Round-by-round design of a minibinder for a Gnk2-homologous domain protein

The surface to cover here is a patch of mixed character on the Gnk2-homologous domain-containing protein from Linum trigynum. Part of it is strand, including Arg39, Cys40, Lys84, His85, Tyr88, Gly121, Met122, Arg131 and Glu133. The rest is loop: Asn41, Ala42, Leu43, Arg118 and Met119 on some stretches, and Ile134, Tyr135, Pro136, Leu137, Glu138 and Asp141 on another. So the binder faces greasy side chains, exposed backbone, and charges of both signs.

Structures and binding outcomes alike are computed from modelled complexes of target and binder; nothing here has been measured.

The target sequence, which may be one domain of the protein: MSSSSSSSPRTAVLVVMIMPLIAIHYSTSPAAAQEIKFRCNALSFPLDDHRRVCAYHLLDHLLGWTDPVPVGEFYDTYDCDKGKHTVYGHRKRDDGDAAAACLAKAKDILQKKQCDGRMGGMAWGEGCYMRFEIYPLEDDDDYSD

The binder is a 68-residue minibinder, and the starting sequence is: MKLEEGEVALYDKEKDKIIAKGKPKRVISDVDDDEYALQLKGSPKETGIPRKDVSSYELYYNGELVKL

Folding the sequences together gives this model.
């Protein structure tokens, strides 16, 4: 059997060309993009309601005000109108820059985007969670659906 | 309406009946299912109202009607 004829090194070049195409395909995968899920409170503040500003203050406190945003789980409250109205907050943040960015995006959803003007809401992604409501929160009220 | 502080009540205007009352766990606008949903503390079940039917219901918080 004389199957010991010369093997072509050009075969390796073709394999390399195929591998880059596969890598490009993976780079366009939707799984590489971080998605922030949310559920807004069904209730909305009236236009120009002072209590919206109180919710914004609470969300700032939950984010942590400093750089880097603190890792961990926090509950907080903010009292408006000398305690006539209270806003309740909860947030979680894993370690790492991706989780910090996740939390900032969650805050934007609650404050400026999809839940803007709502009396509450929750937003979450990989490594972050933020929620506020006009009613008290439970310690085990994580949204898992 | 007779509500304790911090309670919600979902009133069905057609049945003239409160169909959910208690301290809220979640009050949600669910765009994926095109509904509003109420979950009370101590209950695993949600009460859902299709958005098209919202005019048949009223939601109260702290005894005050709140716009859905």

The model does not place this starting binder reliably on the target, so no contacts can be read from it. Each round below applies one or more substitutions to the working design, meaning the best one so far, and compares the result with it.

1. The substitution is I28W, in the binder's third strand. The modelled interface deteriorates, and the working design stays as it was. Ile28 is a mid-sized greasy residue and tryptophan is a much larger aromatic one. Neither version has a dependable placement on the target, so there are no contacts to explain the drop.

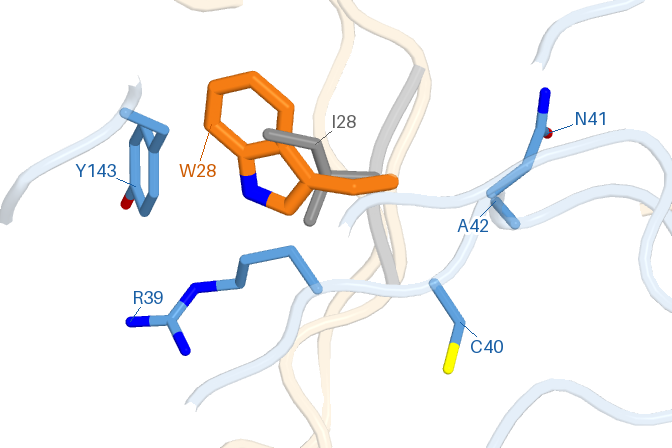
Close-up of I28W, with the old side chain in gray, the new one in orange, and target residues Arg39, Cys40, Asn41, Ala42 and Tyr143 in blue. Each close-up shows one of several predicted models, with close polar atoms joined by dashes; a bond that most other predictions lack is treated as absent in the text.

2. This round combines R26W + S29M + K67L. By the score the result is level with the working design, which is kept. Residues 26 and 29 lie on the third strand and 67 in the loop at the C-terminal end. Together the changes remove two positive charges and add greasy surface. With no trustworthy contacts before or after, nothing shows whether the three are individually neutral or cancel one another.

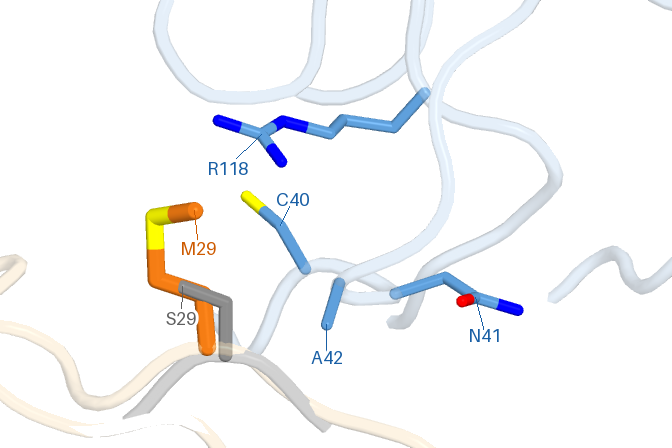
Close-up of S29M near target residues Cys40, Asn41, Ala42 and Arg118.

3. Next comes S29V + D30Q + Y61L, two neighbours on the third strand and one residue on the sixth. The new version is inferior by the score and is not carried forward. The set swaps a small polar residue for a greasy one, removes a negative charge, and replaces an aromatic ring with a leucine. Any of these could matter, but the model gives no usable contacts and the round cannot separate them.

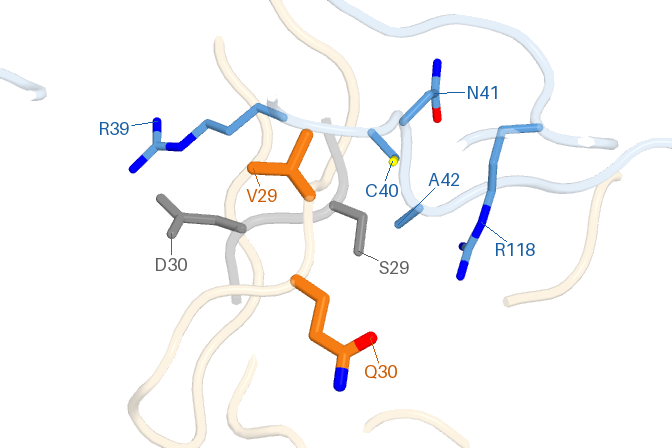
Close-up of S29V and D30Q near target residues Arg39, Cys40, Asn41, Ala42 and Arg118.

4. K41R is tried alone, in a binder loop. The modelled interface is essentially unchanged, so Lys41 stays for now. Lysine and arginine are both long and positively charged, which probably accounts for the small effect. Here too, the placement is too uncertain to say what either side chain touches.

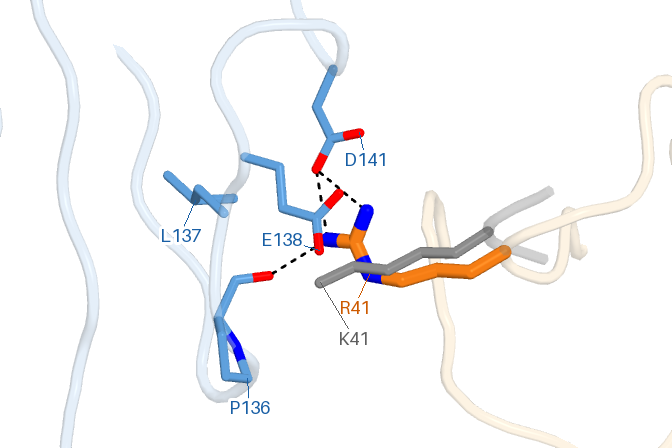
Close-up of K41R near target residues Pro136, Leu137, Glu138 and Asp141.

5. The substitutions are I28R + Y36T + V66F, on the third strand, the fourth strand and the C-terminal loop. The modelled interface deteriorates and the working design stands. Position 28 goes from greasy to charged, position 36 loses its aromatic ring, and position 66 gains one. The contacts remain unresolved, so the loss belongs to the set rather than to any one member.

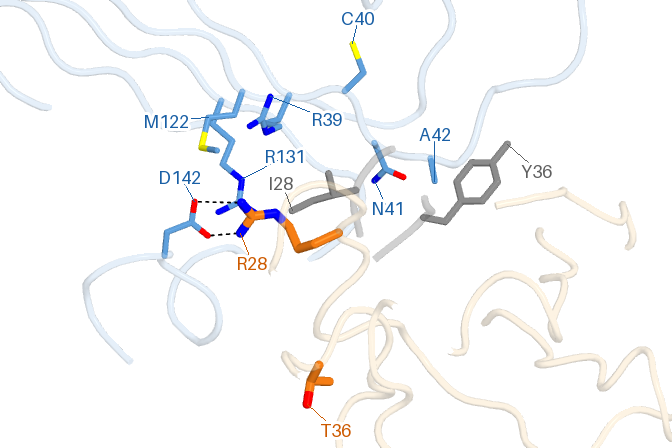
Close-up of I28R and Y36T near target residues Arg39, Cys40, Asn41, Ala42, Met122, Arg131 and Asp142.

6. P24A changes a single loop residue just before the third strand. The variant is inferior by the score, and Pro24 is retained. Alanine is smaller and lacks proline's ring, which restrains the backbone. Losing that bulk or stiffness may be the cause, though no reliable contact is available to test the idea.

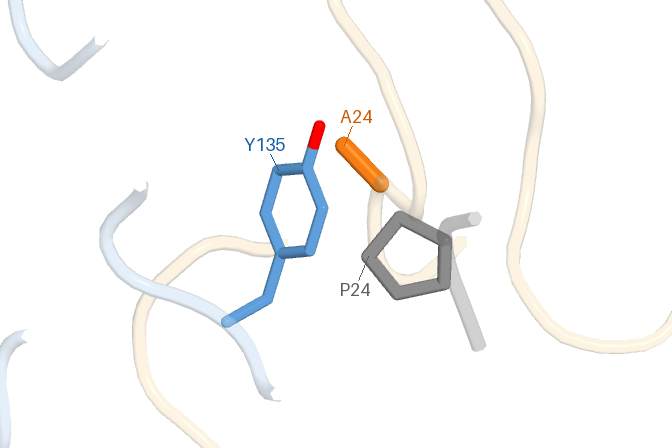
Close-up of P24A near target residue Tyr135.

7. This round takes P24W + V27H + I28N together. The outcome is worse than the working design, which goes forward unaltered. Two greasy strand residues, Val27 and Ile28, become polar, while Pro24 becomes a large aromatic. A plausible reading is that the strand loses greasy surface it needs, but the three changes arrive together and the model offers no firm contacts.

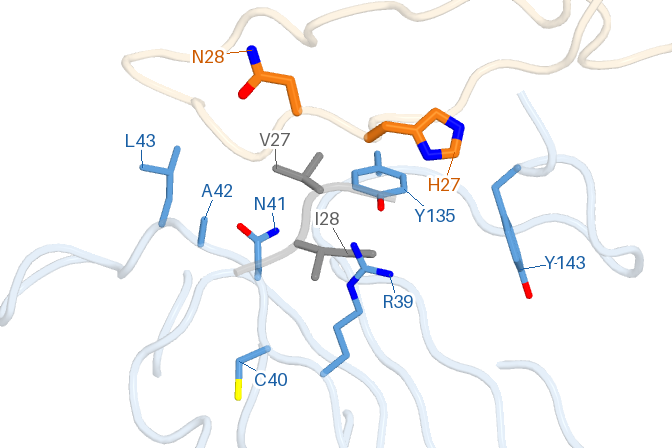
Close-up of V27H and I28N near target residues Arg39, Cys40, Asn41, Ala42, Leu43, Tyr135 and Tyr143.

8. L68N alters the last residue of the binder. The modelled interface deteriorates, so Leu68 is kept. Asparagine is polar where leucine is greasy, and that loss of greasy character may be what costs the design. This is inference from chemistry alone, since the partners of residue 68 cannot be read here.

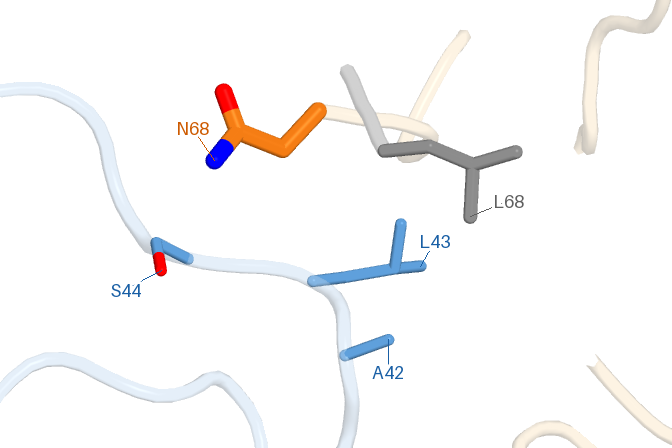
Close-up of L68N near target residues Ala42, Leu43 and Ser44.

9. The pair is V27I + K41R, one on the third strand and one in a loop. The modelled interface improves, and both substitutions enter the working design. The model now settles on a placement. Ile27 packs against target Leu43 and Tyr135, while its backbone hydrogen-bonds to the backbone of Ala42 and also to Tyr135. Arg41 forms salt bridges with Glu138 and Asp141, packs against Glu138, and hydrogen-bonds to the backbone of Pro136. K41R alone left the score level in round 4, so the gain probably depends on V27I, either by itself or in the pairing; V27I has not been tried alone.

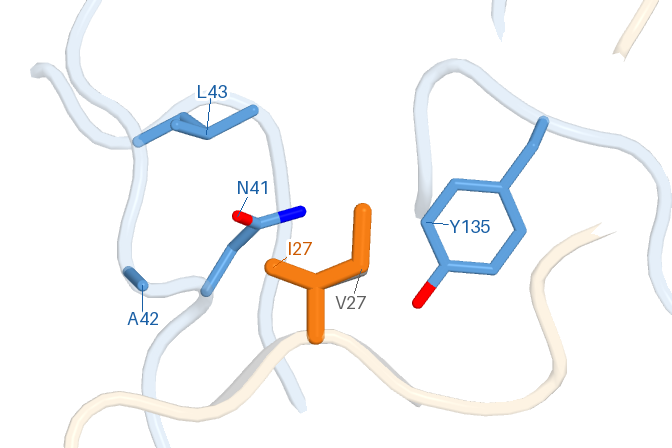
Close-up of V27I near target residues Asn41, Ala42, Leu43 and Tyr135.

10. I28A trims one third-strand side chain. The variant is inferior by the score, and Ile28 remains. In the working design Ile28 packs against target Arg39. With alanine the model no longer gives a dependable placement at all. The likely reason is size: alanine offers much less surface to lay against the arginine.

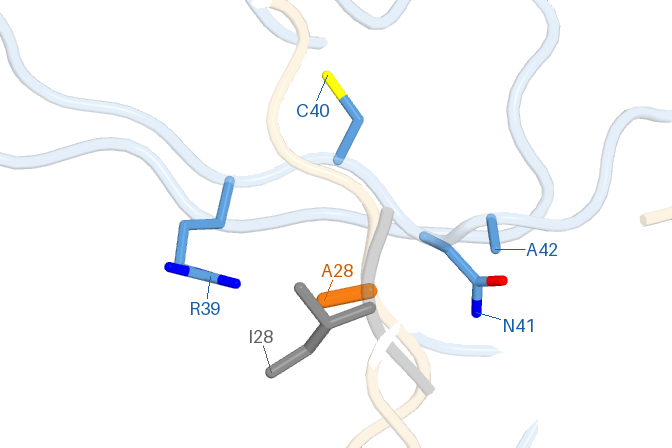
Close-up of I28A near target residues Arg39, Cys40, Asn41 and Ala42.

11. Three substitutions come together: R26S + I28W + Y36M. The modelled interface improves, and all three join the working design. Arg26 had a salt bridge with target Asp145 and a hydrogen bond to the backbone of Asp142, but it also sat near the like charge of Arg131. Ser26 gives up all of that for marginal contact with Arg131 and Tyr135. Trp28 still packs against Arg39, as Ile28 did, and Met36 still packs against Ala42, as Tyr36 did. Elsewhere, binder Arg51 gains a hydrogen bond to the backbone of Ala42 and Val66 packs on Met119, while Lys25 and Arg41 lose their contacts with Asp141 and Leu68 its packing on Leu43. Relief from the Arg26–Arg131 repulsion may help, but credit stays with the trio. I28W alone did worse on the starting design, so its effect appears to depend on its surroundings.

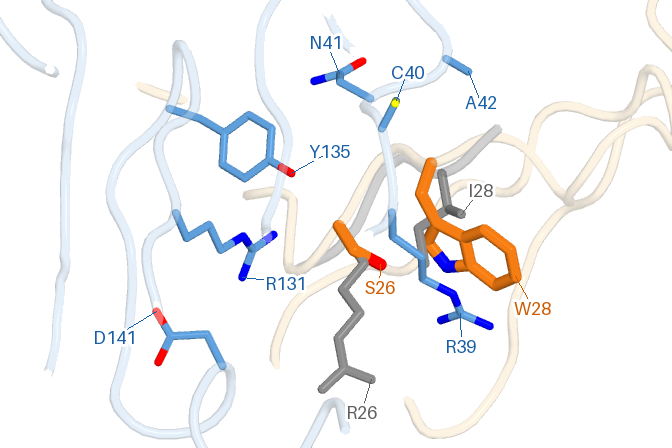
Close-up of I28W and R26S near target residues Arg39, Cys40, Asn41, Ala42, Arg131, Tyr135 and Asp141.

12. K25I is a single change at the beginning of the third strand. The modelled interface deteriorates, and Lys25 stays. The residue's listed contact is a hydrogen bond from its backbone to target Arg131, and that survives the swap. Ser29 even gains hydrogen bonds to Arg39 and Arg118. The contacts therefore do not explain the drop; losing a positive charge near the target's acidic residues is one possibility.

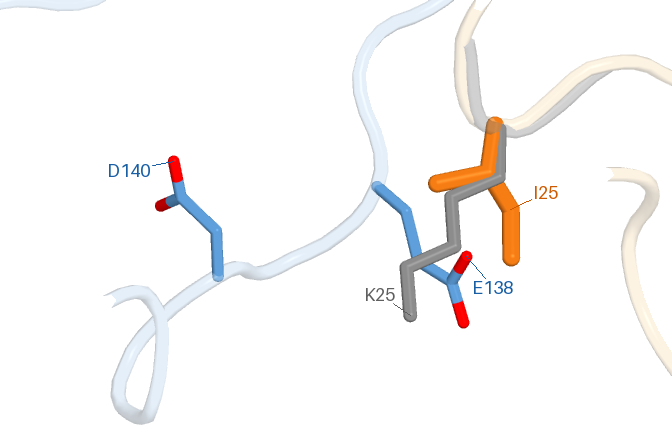
Close-up of K25I near target residues Glu138 and Asp140.

13. The set is L59A + Y61Q + E64Q, two residues on the sixth strand and one in the loop after it. The result is far worse by the score, and none of the three is kept. Leu59 packs on target Leu43, and Ala59 hardly reaches it. Tyr61 packs against Ile134 and Tyr135 and hydrogen-bonds to the backbone of Ile134; Gln61 keeps only the packing on Ile134 and turns to the binder's own Arg51. Residue 64 makes only slight contact either way. Arg41 also loses its packing on Glu138. Shrinking the greasy and aromatic surface is the likely problem, but the shares of Leu59 and Tyr61 cannot be separated.

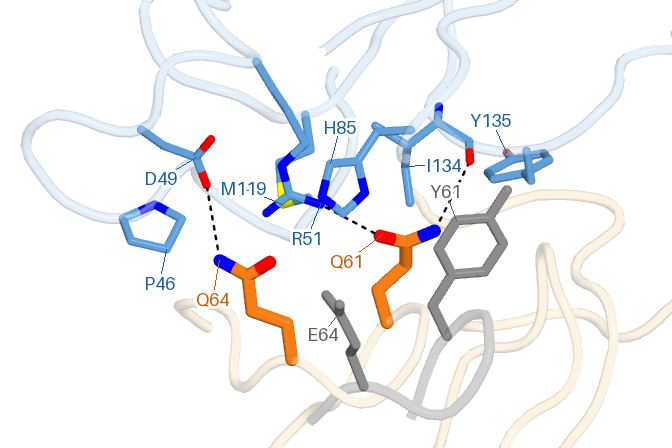
Close-up of Y61Q and E64Q near target residues Pro46, Asp49, Arg51, His85, Met119, Ile134 and Tyr135.

14. S29E puts a longer, acidic side chain on the third strand. The modelled interface improves, and Glu29 enters the working design. The earlier contacts all persist: a hydrogen bond between the backbones of residue 29 and target Cys40, and packing against Ala42. What is new is a salt bridge with target Arg118. Opposite charges attract, and since this substitution stands alone, the predicted gain can be assigned to it.

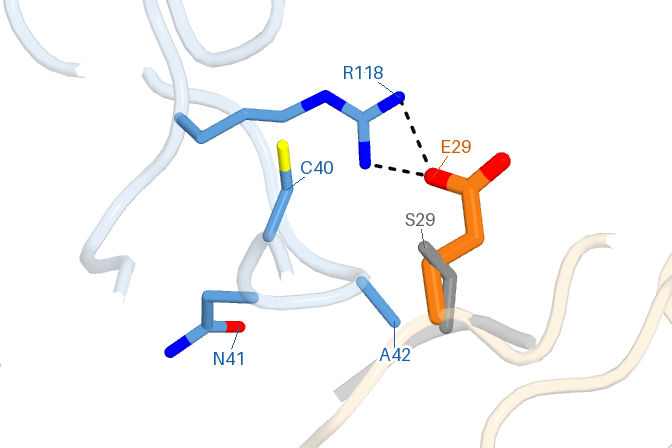
Close-up of S29E near target residues Cys40, Asn41, Ala42 and Arg118.

15. G6N changes a loop residue near the binder's N-terminus. The new version is superior by the score and becomes the working design. Gly6 has no lasting contact with the target, whereas Asn6 packs against Pro136. Arg41 regains its salt bridge with Asp141, and Val66 now packs on Leu43. The simplest inference is that asparagine supplies a side chain where glycine has none.

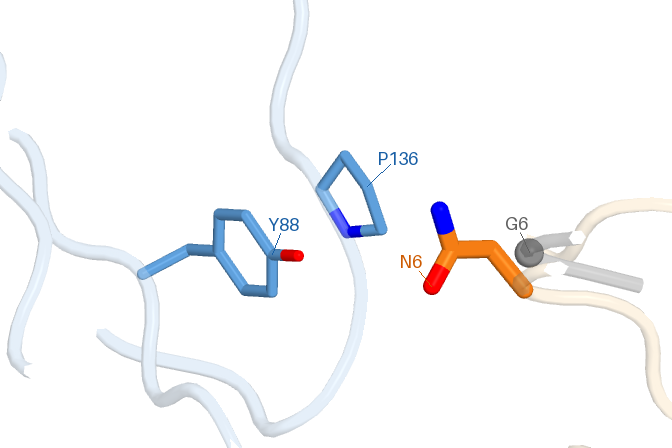
Close-up of G6N near target residues Tyr88 and Pro136.

16. L59V makes a modest trim on the sixth strand. The modelled interface deteriorates, and Leu59 is kept. Val59 still packs on target Leu43, and Leu68 picks up packing on the same residue, but Arg41 loses its salt bridge with Asp141. Valine's smaller size may weaken the packing, though the listed contacts give only a partial account.

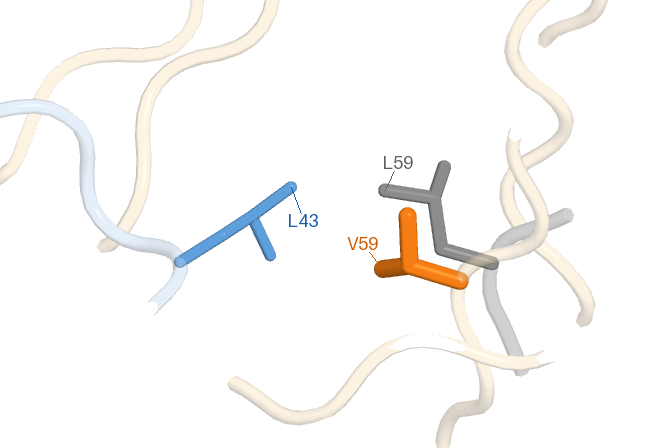
Close-up of L59V near target residue Leu43.

17. The combination is I27M + E29D + M36H, two third-strand residues and one on the fourth. The outcome is far worse, and the working design is unchanged. Met27 and Asp29 keep every listed contact of the residues they replace, including the salt bridge from position 29 to Arg118. His36, however, loses Met36's packing on Ala42. Further away, Arg41 drops its salt bridge with Asp141, Leu59 leaves Leu43, and Asn6 moves from Pro136 to Tyr135. New packing by Trp28 on Asn41 and by Val31 on Arg39 does not compensate. The more polar histidine is the most visible suspect, but the other two changes are not cleared.

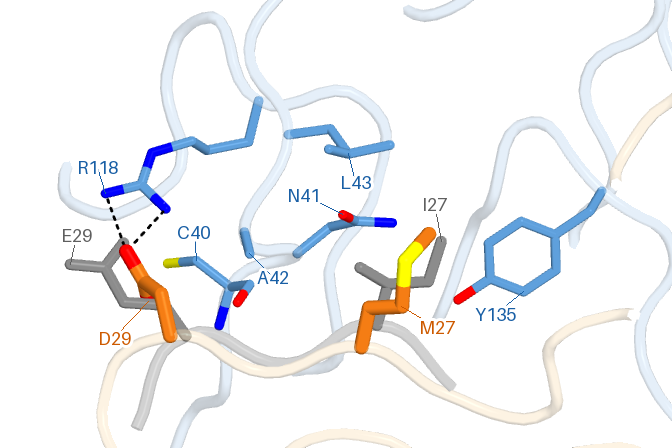
Close-up of I27M and E29D near target residues Cys40, Asn41, Ala42, Leu43, Arg118 and Tyr135.

18. This round joins D32E + L59V + L68A. The score barely moves, so the working design is retained. Residue 32 has no lasting contact with the target in either form, and Val59 still packs on Leu43. Leu68 only grazes Leu43, so alanine gives up little there. Lys67 gains packing on Leu43, while Val66 loses its own and Arg41 again loses Asp141. L59V alone did worse with that same salt bridge missing, so the contacts do not explain why this set comes out level.

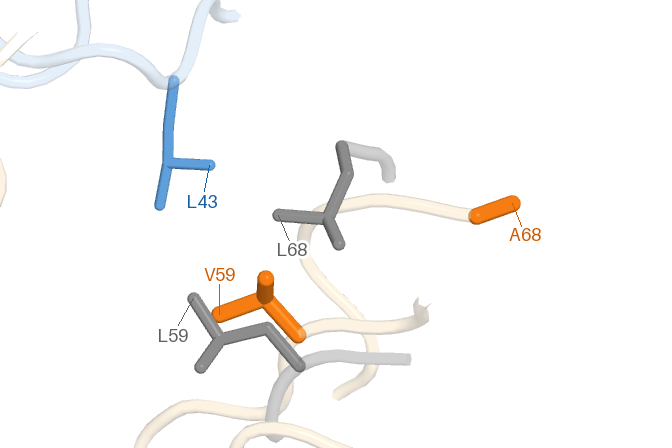
Close-up of L59V and L68A near target residue Leu43.

19. I18V + E64S touches the second strand and the loop after the sixth. The modelled interface holds level, and neither substitution is adopted. Residue 18 has no lasting contact with the target before or after. Glu64 makes only marginal contact with Lys84 and His85, and Ser64 makes none. Little contact was at stake, which fits the flat result.

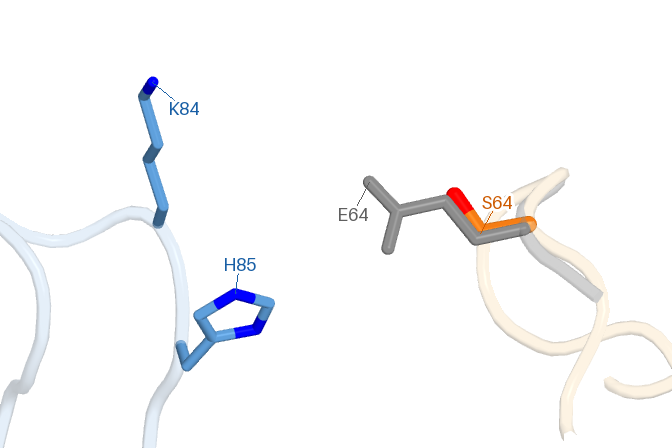
Close-up of E64S near target residues Lys84 and His85.

The best design overall is therefore the one from round 15. It carries G6N, R26S, V27I, I28W, S29E, Y36M and K41R, and is predicted to be far better than the start, with a confidently modelled interface. Its sequence is: MKLEENEVALYDKEKDKIIAKGKPKSIWEDVDDDEMALQLRGSPKETGIPRKDVSSYELYYNGELVKL

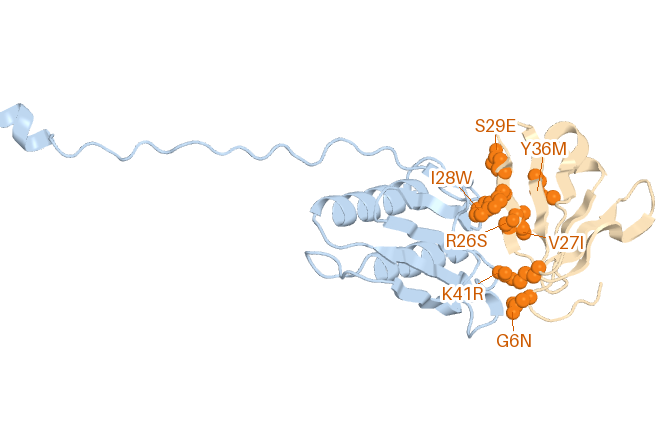
The whole final complex, with the target in pale blue, the binder in pale orange, and the side chains that differ from the start as orange spheres.

What this target wants from a binder, so far as the predictions go, is a third strand that does most of the work. Its backbone hydrogen-bonds to target Arg131, Ala42, Tyr135 and Cys40 through binder residues 25, 27 and 29. Position 27 favors a greasy side chain such as isoleucine, set against Leu43 and Tyr135. Position 28 favors bulk: in the final model Trp28 packs across Arg39, Cys40, Gly121, Met122 and Arg131. Alanine there does worse alone, and arginine and asparagine do worse within sets. Yet tryptophan also does worse alone on the starting design, so it is best judged in context.

Charge should match its partner. Glutamate at position 29 suits Arg118 and gives the clearest single gain on this strand. Arginine at 41 reaches Glu138 and Asp141, although swapping it for lysine made no difference when tested by itself. Lys25 is worth keeping, for reasons the contacts leave open. An arginine at 26, close to Arg131, looks dispensable.

Around the strand, the predictions favor greasy or aromatic support: Met36 on Ala42, Leu59 on Leu43, Tyr61 on Ile134 and Tyr135, and Val66 on Leu43 and Met119. Pro24, against Tyr135, is better left alone, and asparagine at 6 adds useful contact with Pro136.

The things to avoid are shrinking position 28, replacing Pro24 with alanine, and cutting back Leu59 and Tyr61 together. Polar replacements on the greasy positions are also risky, though most of that evidence comes from combined changes. Positions 18, 32 and 64 make little or no contact in the model, so they look like poor places to seek gains.